The PilZ domain-containing protein from Oxalobacteraceae poses a problem of mixed chemistry. Across the strands and loops of one face, aliphatic side chains lie among arginines, an aspartate and exposed backbone groups. A binder must cover the nonpolar parts while compensating any polar group that it takes away from water. The candidate here is a helical minibinder of 78 residues.

Target sequence: MTDPRREHVRRLLQVDAYITDSHGQHPLTVQIIDIARMGVAFVSDRPMPTGAQFVLHFSFPGSAIRNEITLTVVHSAPIGTHGRYRNGARFLTISEDCAERIFEYVTTAPA

Starting binder sequence: SKLSIEEKADLVIKLLRNYEENIIEIAIAVRDVLYENPDGLEEFKRFLKERMSKEDLKSFKKFASKFLYEDEFKEVFQ

A model of the two together, with the target as the first chain:
């Protein structure tokens, strides 16, 4: 079901993922919490510097397709005192196929 | 197959008692209502209002200010 008030801003997506540097090294496990056409939010166990660039690696639930997206961190803030951070990031580099999969996901209403 | 709206509200209140350890679990429960069960939102808010202590409400507002987007916050606190 599509809500007419939605501007395709975001949809819940709660999956484990990982980020790497631009060379595919130093993986860090993160938890995605939502995704939109232009960005993603995720939880990490350390602060993510604003402006830093990472490659995000994830699969949608039920899919073996690995998505890879270069992102830049827009903000990072602690969500308590236990060393967890809520991070917002914008997509910088995304393949046409990956962009299409995200678009389909965010425009398809949950059942 | 899932918790009722009342049970989801009670779960959130229980999780607030260990806010620092449960903030993500609280977020999952609240956002499930907002995105997956929006018809139950008013009932959910009513149960929360009726059953949260002052301390629970303080923790809930802290959760909301740290985790929720502005539009989600408005839905919950309108």

Every structure and every effect on binding described here comes from computation, not experiment. Each variant makes one or two replacements in the best design so far and is ranked against it.

## Variant 1: Tyr69Glu

Binder Tyr69, in a loop, lies against target Arg10, Asp34 and Arg86 and hydrogen-bonds to the last two. Tyr69Glu likely disfavors complex formation, and strongly. No reliable bound structure emerges. Glutamate might seem suited to two arginines, but it gives up the ring and probably brings a negative charge close to Asp34.

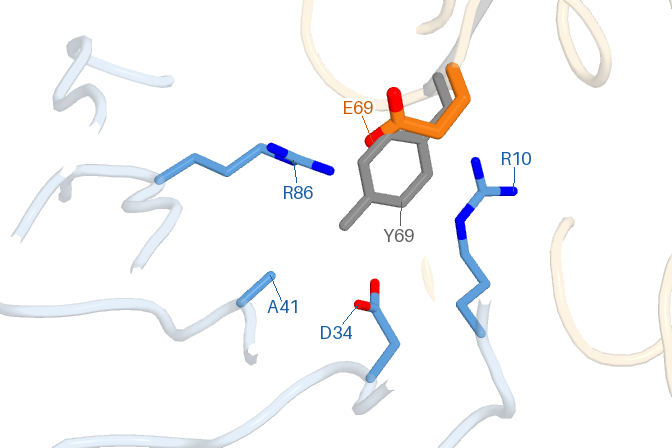
Tyr69Glu laid onto the earlier pose, with the old side chain gray, the new one orange, and target Arg10, Asp34, Ala41 and Arg86 blue. In every panel, a dashed line is a polar contact in that particular model; the text goes by what most predictions agree on, which may be fewer bonds.

## Variant 2: Arg31Tyr/Tyr69His

Binder Arg31, on helix 2, touches target Leu12, hydrogen-bonds to the Ile33 backbone and forms a salt bridge with Asp34, a partner it shares with binder Tyr69. Following Arg31Tyr/Tyr69His, the binder is predicted to hold the target far less tightly. Its placement becomes uncertain. Replacing both partners of Asp34 is a plausible cause, though the two effects cannot be separated.

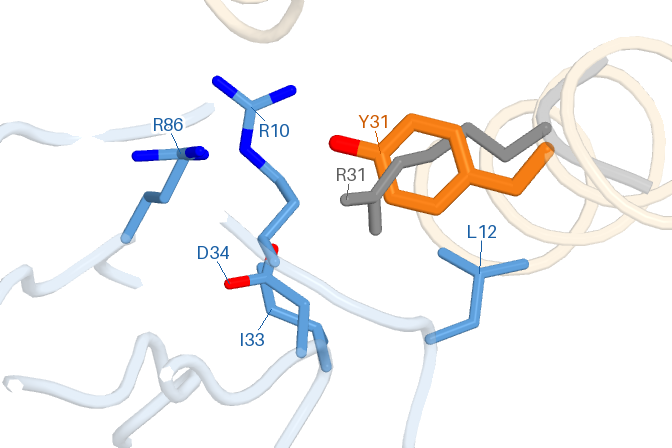
Arg31Tyr laid onto the earlier pose, with target Leu12, Ile33 and Asp34.

## Variant 3: Tyr69Ala

Alanine removes the binder ring and hydroxyl that lie among target Arg10, Asp34 and Arg86. With Tyr69Ala, predicted binding goes down steeply, and the complex cannot be modelled with confidence. Since alanine adds no charge, loss of the tyrosine's own contacts may suffice to explain the glutamate result too.

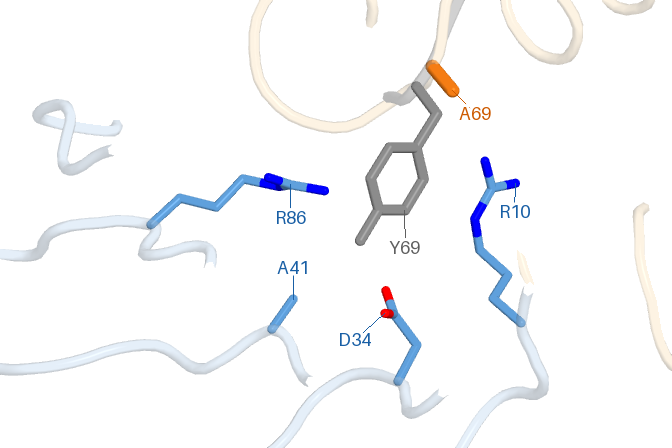
Tyr69Ala superimposed on the earlier pose, with target Arg10, Asp34 and Arg86.

## Variant 4: Glu72Asp

Glu72, on binder helix 5, forms a salt bridge with target Arg10. In terms of computed binding, Glu72Asp is a long step backward. No dependable pose is found. Aspartate keeps the charge but is one methylene shorter, which suggests that the ion pair depends on reach.

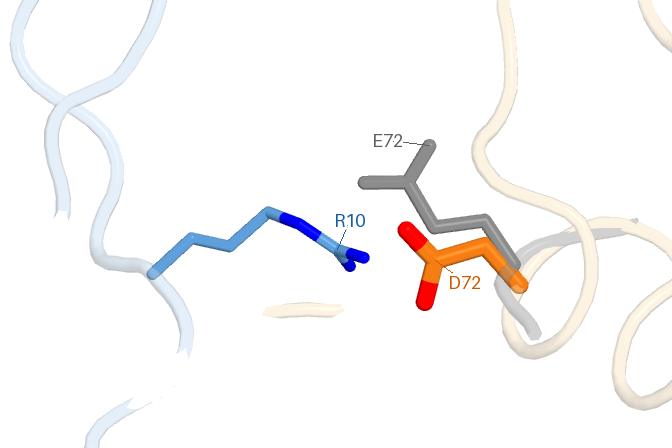
Glu72Asp laid onto the earlier pose, beside target Arg10.

## Variant 5: Glu21Leu/Glu36Lys

Toward opposite ends of binder helix 2, Glu21 rests against target His82 and Glu36 against target Pro110. Under Glu21Leu/Glu36Lys, expected affinity moves sharply downward, and the new contacts cannot be assigned. The pair shifts the binder's charge in the positive direction, which may suit an arginine-rich site poorly, but neither replacement can be blamed alone.

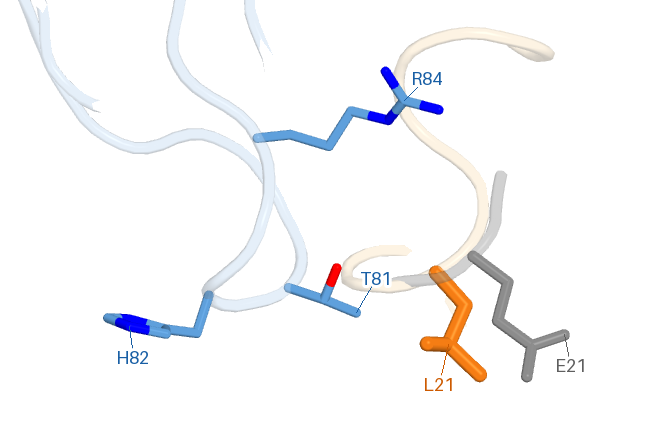
Glu21Leu with target Thr81, His82 and Arg84.

## Variant 6: Asp32Arg

Asp32, on binder helix 2, only grazes target Leu12. Asp32Arg is predicted to favor complex formation, and it is carried forward. The arginine brushes target Leu12 and Gln14 without forming a firm interaction, so the contacts do not explain the gain.

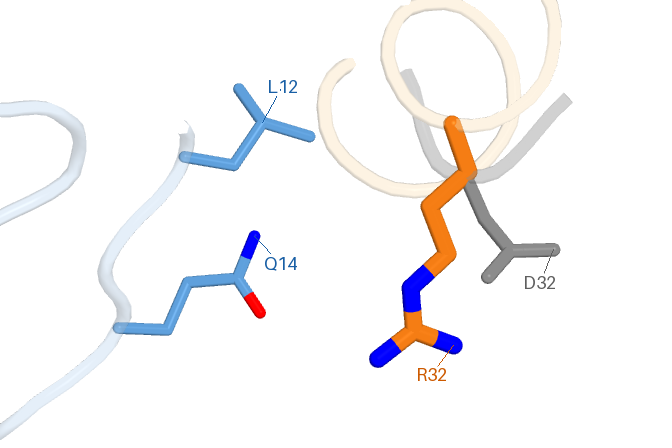
Asp32Arg near target Leu12 and Gln14.

## Variant 7: Lys2Asn/Ile24Leu

Binder Lys2 lies in a loop with no lasting target contact, while Ile24, on helix 2, meets target Val43 and Arg84. Following Lys2Asn/Ile24Leu, the design is expected to bind more tightly, and both replacements are kept. Asn2 likewise finds no steady partner, and Leu24 lies against Arg84. Position 24 is the likelier contributor because it is at the interface, but no variant isolates it.

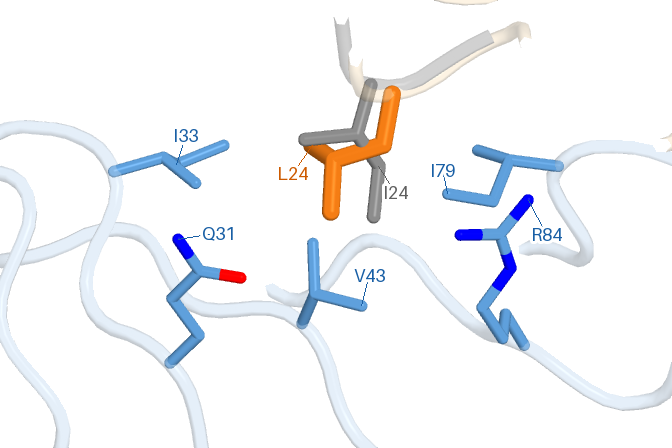
Ile24Leu among target Gln31, Ile33, Val43, Ile79 and Arg84.

## Variant 8: Glu20Ala/Ile23Val

On binder helix 2, Glu20 hydrogen-bonds to both the side chain and the backbone of target Thr81, and Ile23 touches target Ile79. With Glu20Ala/Ile23Val, modelled binding drops a long way, leaving no trustworthy pose. Both side chains become shorter and presumably loosen the hold on this target loop, in unknown proportions.

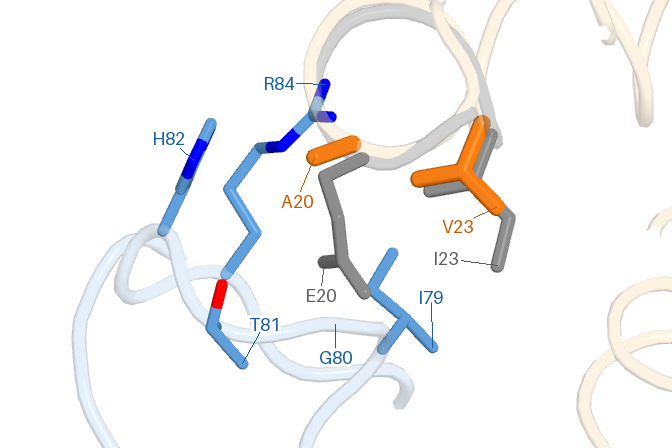
Glu20Ala/Ile23Val laid onto the earlier pose, with target Ile79, Gly80, Thr81, His82 and Arg84.

## Variant 9: Ile23Phe

Here binder Ile23, the neighbor of target Ile79, changes alone. For predicted binding, Ile23Phe is a major setback. The bound arrangement is uncertain. As both residues are hydrophobic, the trouble probably lies in the size or shape of the ring.

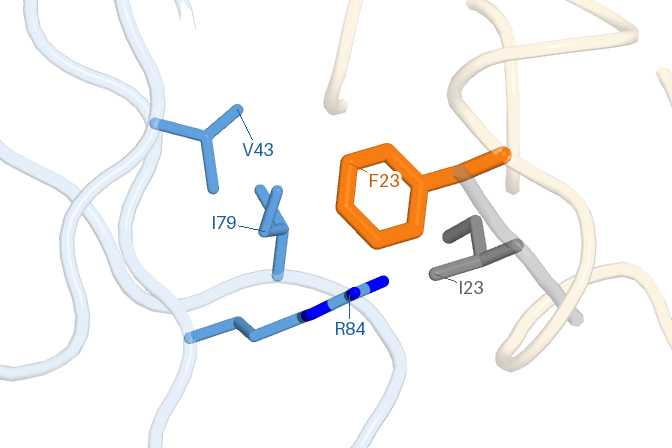
Ile23Phe with target Val43, Ile79 and Arg84.

## Variant 10: Asp71Trp

Asp71, on binder helix 5, joins Glu72 in pairing with target Arg10. Under Asp71Trp, computed affinity falls greatly, and no convincing complex results. An indole can stack on a guanidinium group, but here that possibility apparently cannot make up for the salt bridge.

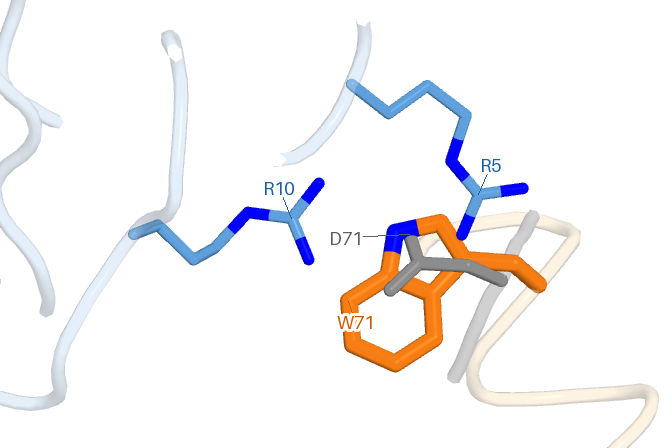
Asp71Trp superimposed on the earlier pose, with target Arg5 and Arg10.

## Variant 11: Lys66Glu

Lys66, on binder helix 4, makes only glancing contact with target Ile79 and Arg86. In the model, Lys66Glu favors complex formation, so it enters the best design so far. Glu66 settles against Ile79 and hydrogen-bonds to the backbone of target Gly80. Closer engagement of the loop probably helps, as may the removal of a positive charge near Arg86.

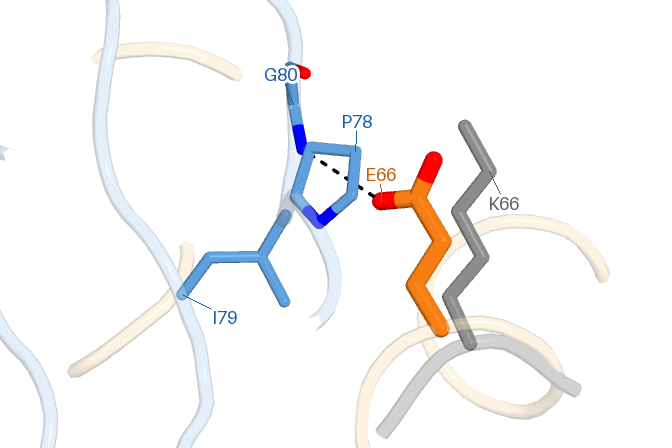
Lys66Glu beside target Pro78, Ile79 and Gly80.

## Variant 12: Glu36Phe

Binder Glu36, on helix 2, contacts target Pro110. Following Glu36Phe, the design is predicted to bind far less tightly. Phe36 keeps that contact and also reaches target Leu12, so the contacts do not account for the loss. Both variants that remove this glutamate fare badly, hinting that its negative charge matters even without a salt bridge.

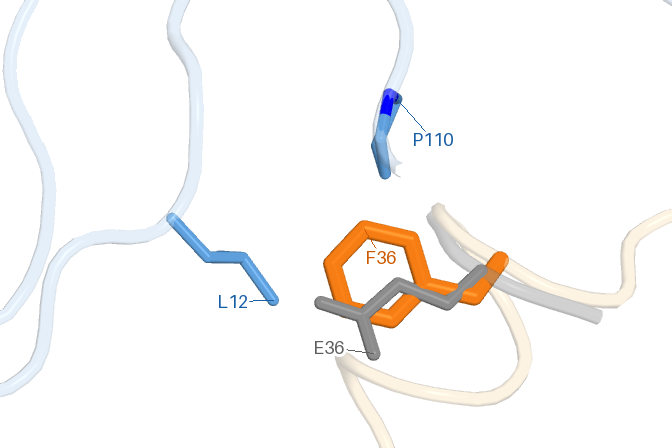
Glu36Phe with target Leu12 and Pro110.

## Variant 13: Arg31His

Binder Arg31 engages target Leu12, the Ile33 backbone and Asp34, although it lies near the like charge of target Arg86. With Arg31His, expected binding goes down severely. The binder can no longer be placed reliably. Histidine, shorter and mostly neutral, probably cannot serve the same partners, and any relief of repulsion seems too small to compensate.

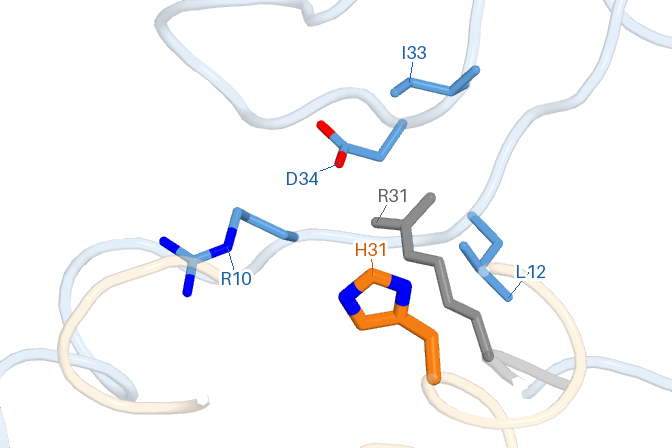
Arg31His with target Arg10, Leu12, Ile33 and Asp34.

## Variant 14: Ile28Trp

Ile28, on binder helix 2, leans on target Gln14. In terms of predicted binding, Ile28Trp is neither a clear gain nor a clear loss, and isoleucine stays. Trp28 touches target Leu12 as well as Gln14. The position evidently has room for a large ring, but the added contact brings no net reward.

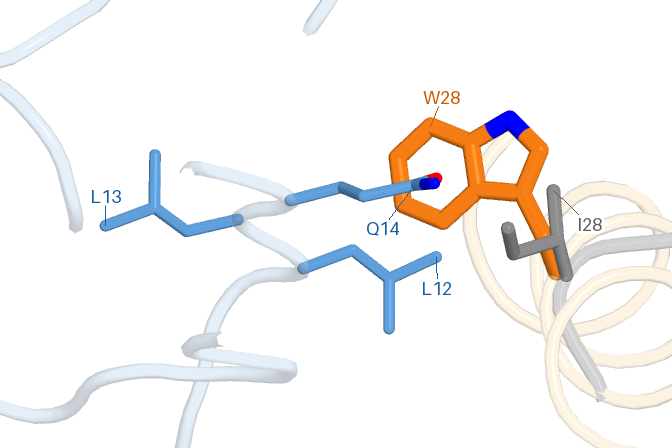
Ile28Trp alongside target Leu12, Leu13 and Gln14.

## Variant 15: Tyr35Lys

Tyr35, on binder helix 2, lies against target Arg10 and Leu12 and hydrogen-bonds to that arginine. Under Tyr35Lys, modelled affinity moves downward. Lys35 retains only the Leu12 contact. Elsewhere, binder Arg31 loses its hydrogen bond to target Ile33, and binder Glu72 its salt bridge to Arg10, suggesting that the tyrosine helps organize the surrounding polar network.

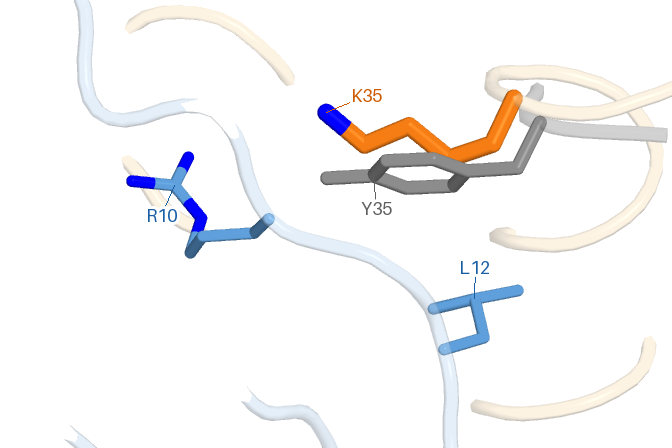
Tyr35Lys with target Arg10 and Leu12.

## Variant 16: Glu66Trp

Binder Glu66 touches target Ile79 and hydrogen-bonds to the Gly80 backbone. Glu66Trp is expected to favor complex formation, and it is retained. Trp66 gives up the hydrogen bond but covers both Ile79 and Gly80. The ranking of tryptophan over glutamate over lysine suggests that packing against this loop matters more than a negative charge.

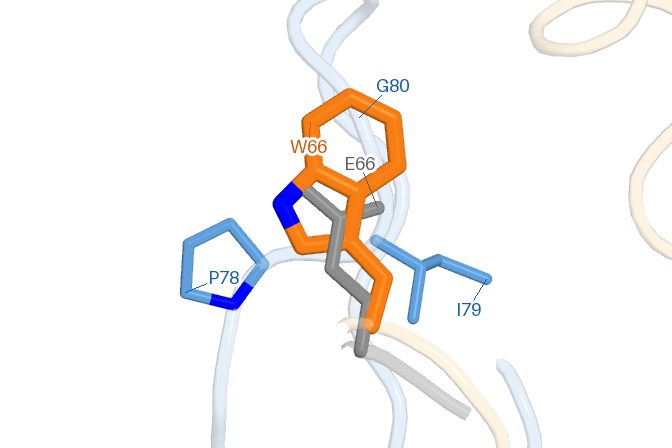
Glu66Trp beside target Pro78, Ile79 and Gly80.

## Variant 17: Tyr35Phe

This replacement removes only the hydroxyl from binder Tyr35, which hydrogen-bonds to target Arg10 and also touches Leu12. Following Tyr35Phe, the binder is predicted to hold the target less tightly. Phe35 stays on Leu12 but loses Arg10, and binder Tyr69 no longer packs against target Asp34. As with lysine, the missing bond to Arg10 is the likely cause.

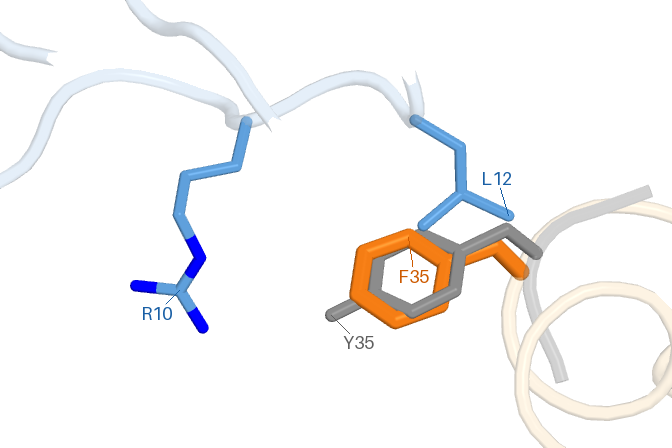
Tyr35Phe with target Arg10 and Leu12.

## Variant 18: Phe67Gln

Phe67, on binder helix 4, sits on target Ile33, Val43 and Ile79, while its backbone hydrogen-bonds to target Arg86. With Phe67Gln, computed binding declines sharply, and no well-defined pose remains. A polar amide is presumably a poor substitute for a ring on this aliphatic patch.

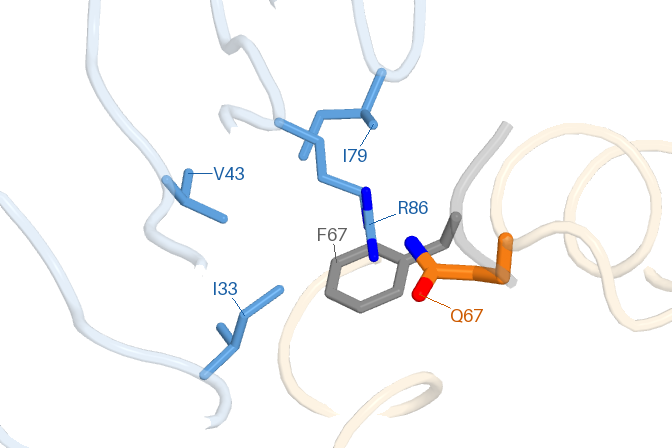
Phe67Gln laid onto the earlier pose, with target Ile33, Val43, Ile79 and Arg86.

## Variant 19: Asp71Leu

Leucine roughly preserves the branched shape of binder Asp71, but not the charge that pairs with target Arg10. For predicted binding, Asp71Leu is a large step backward. The geometry of the complex is left in doubt. Since leucine and the much larger tryptophan both fare badly, the lost carboxylate is a likelier explanation than bulk.

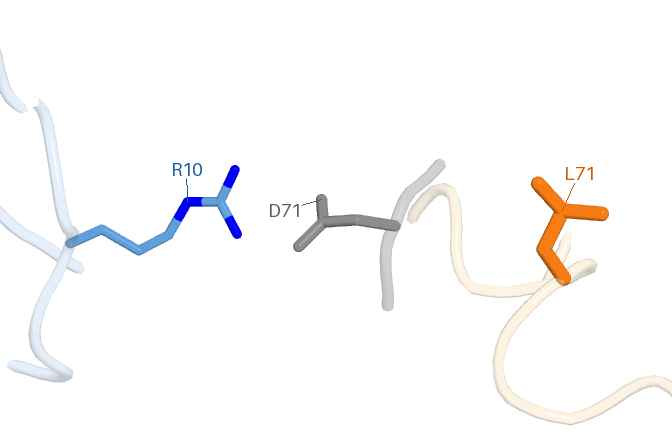
Asp71Leu superimposed on the earlier pose, beside target Arg10.

## The best design and the needs of the site

The best design overall carries Lys2Asn/Ile24Leu/Asp32Arg/Lys66Trp relative to the start. It ranks far above the starting design in predicted binding, and its interface is modelled with confidence.

Final binder sequence: SNLSIEEKADLVIKLLRNYEENILEIAIAVRRVLYENPDGLEEFKRFLKERMSKEDLKSFKKFASWFLYEDEFKEVFQ

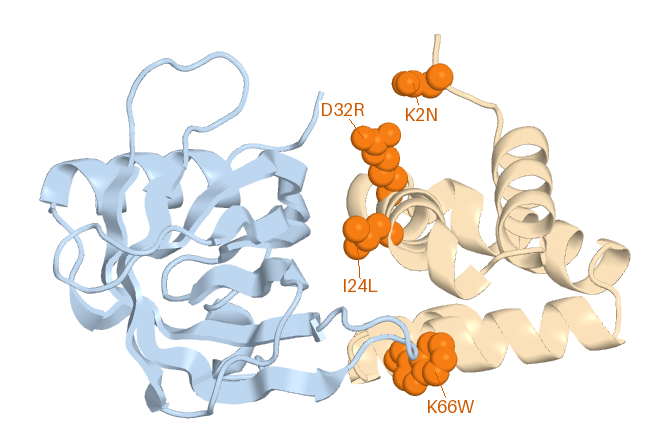
The final complex, with the target pale blue, the binder pale orange and the side chains that differ from the start as orange spheres.

The predictions favor a binder that closely matches the charged cluster of target Arg10, Asp34 and Arg86. On the binder, this means tyrosines at 35 and 69 to combine packing with hydrogen bonding, arginine at 31 to reach the target's aspartate and backbone, and Asp71 and Glu72 to pair with target Arg10.

Beside this network, they favor nonpolar cover for target Ile33, Val43 and Ile79, supplied by binder Phe67, Ile23 and Leu24, with Trp66 extending over target Gly80. Binder Glu20, which bonds to target Thr81, and Glu36 are best retained, although the evidence for positions 20 and 24 comes only from paired replacements. Arginine is preferred to aspartate at binder position 32 for reasons that remain unclear, and position 28 accepts either isoleucine or tryptophan.

The predictions argue against removing the acids that face target Arg10, shortening binder Glu72, replacing Arg31 or either interface tyrosine, or putting a polar amide at 67. They also disfavor phenylalanine at 23 and 36: of the aromatic rings introduced, only the one lying over target Ile79 and Gly80 improves predicted binding.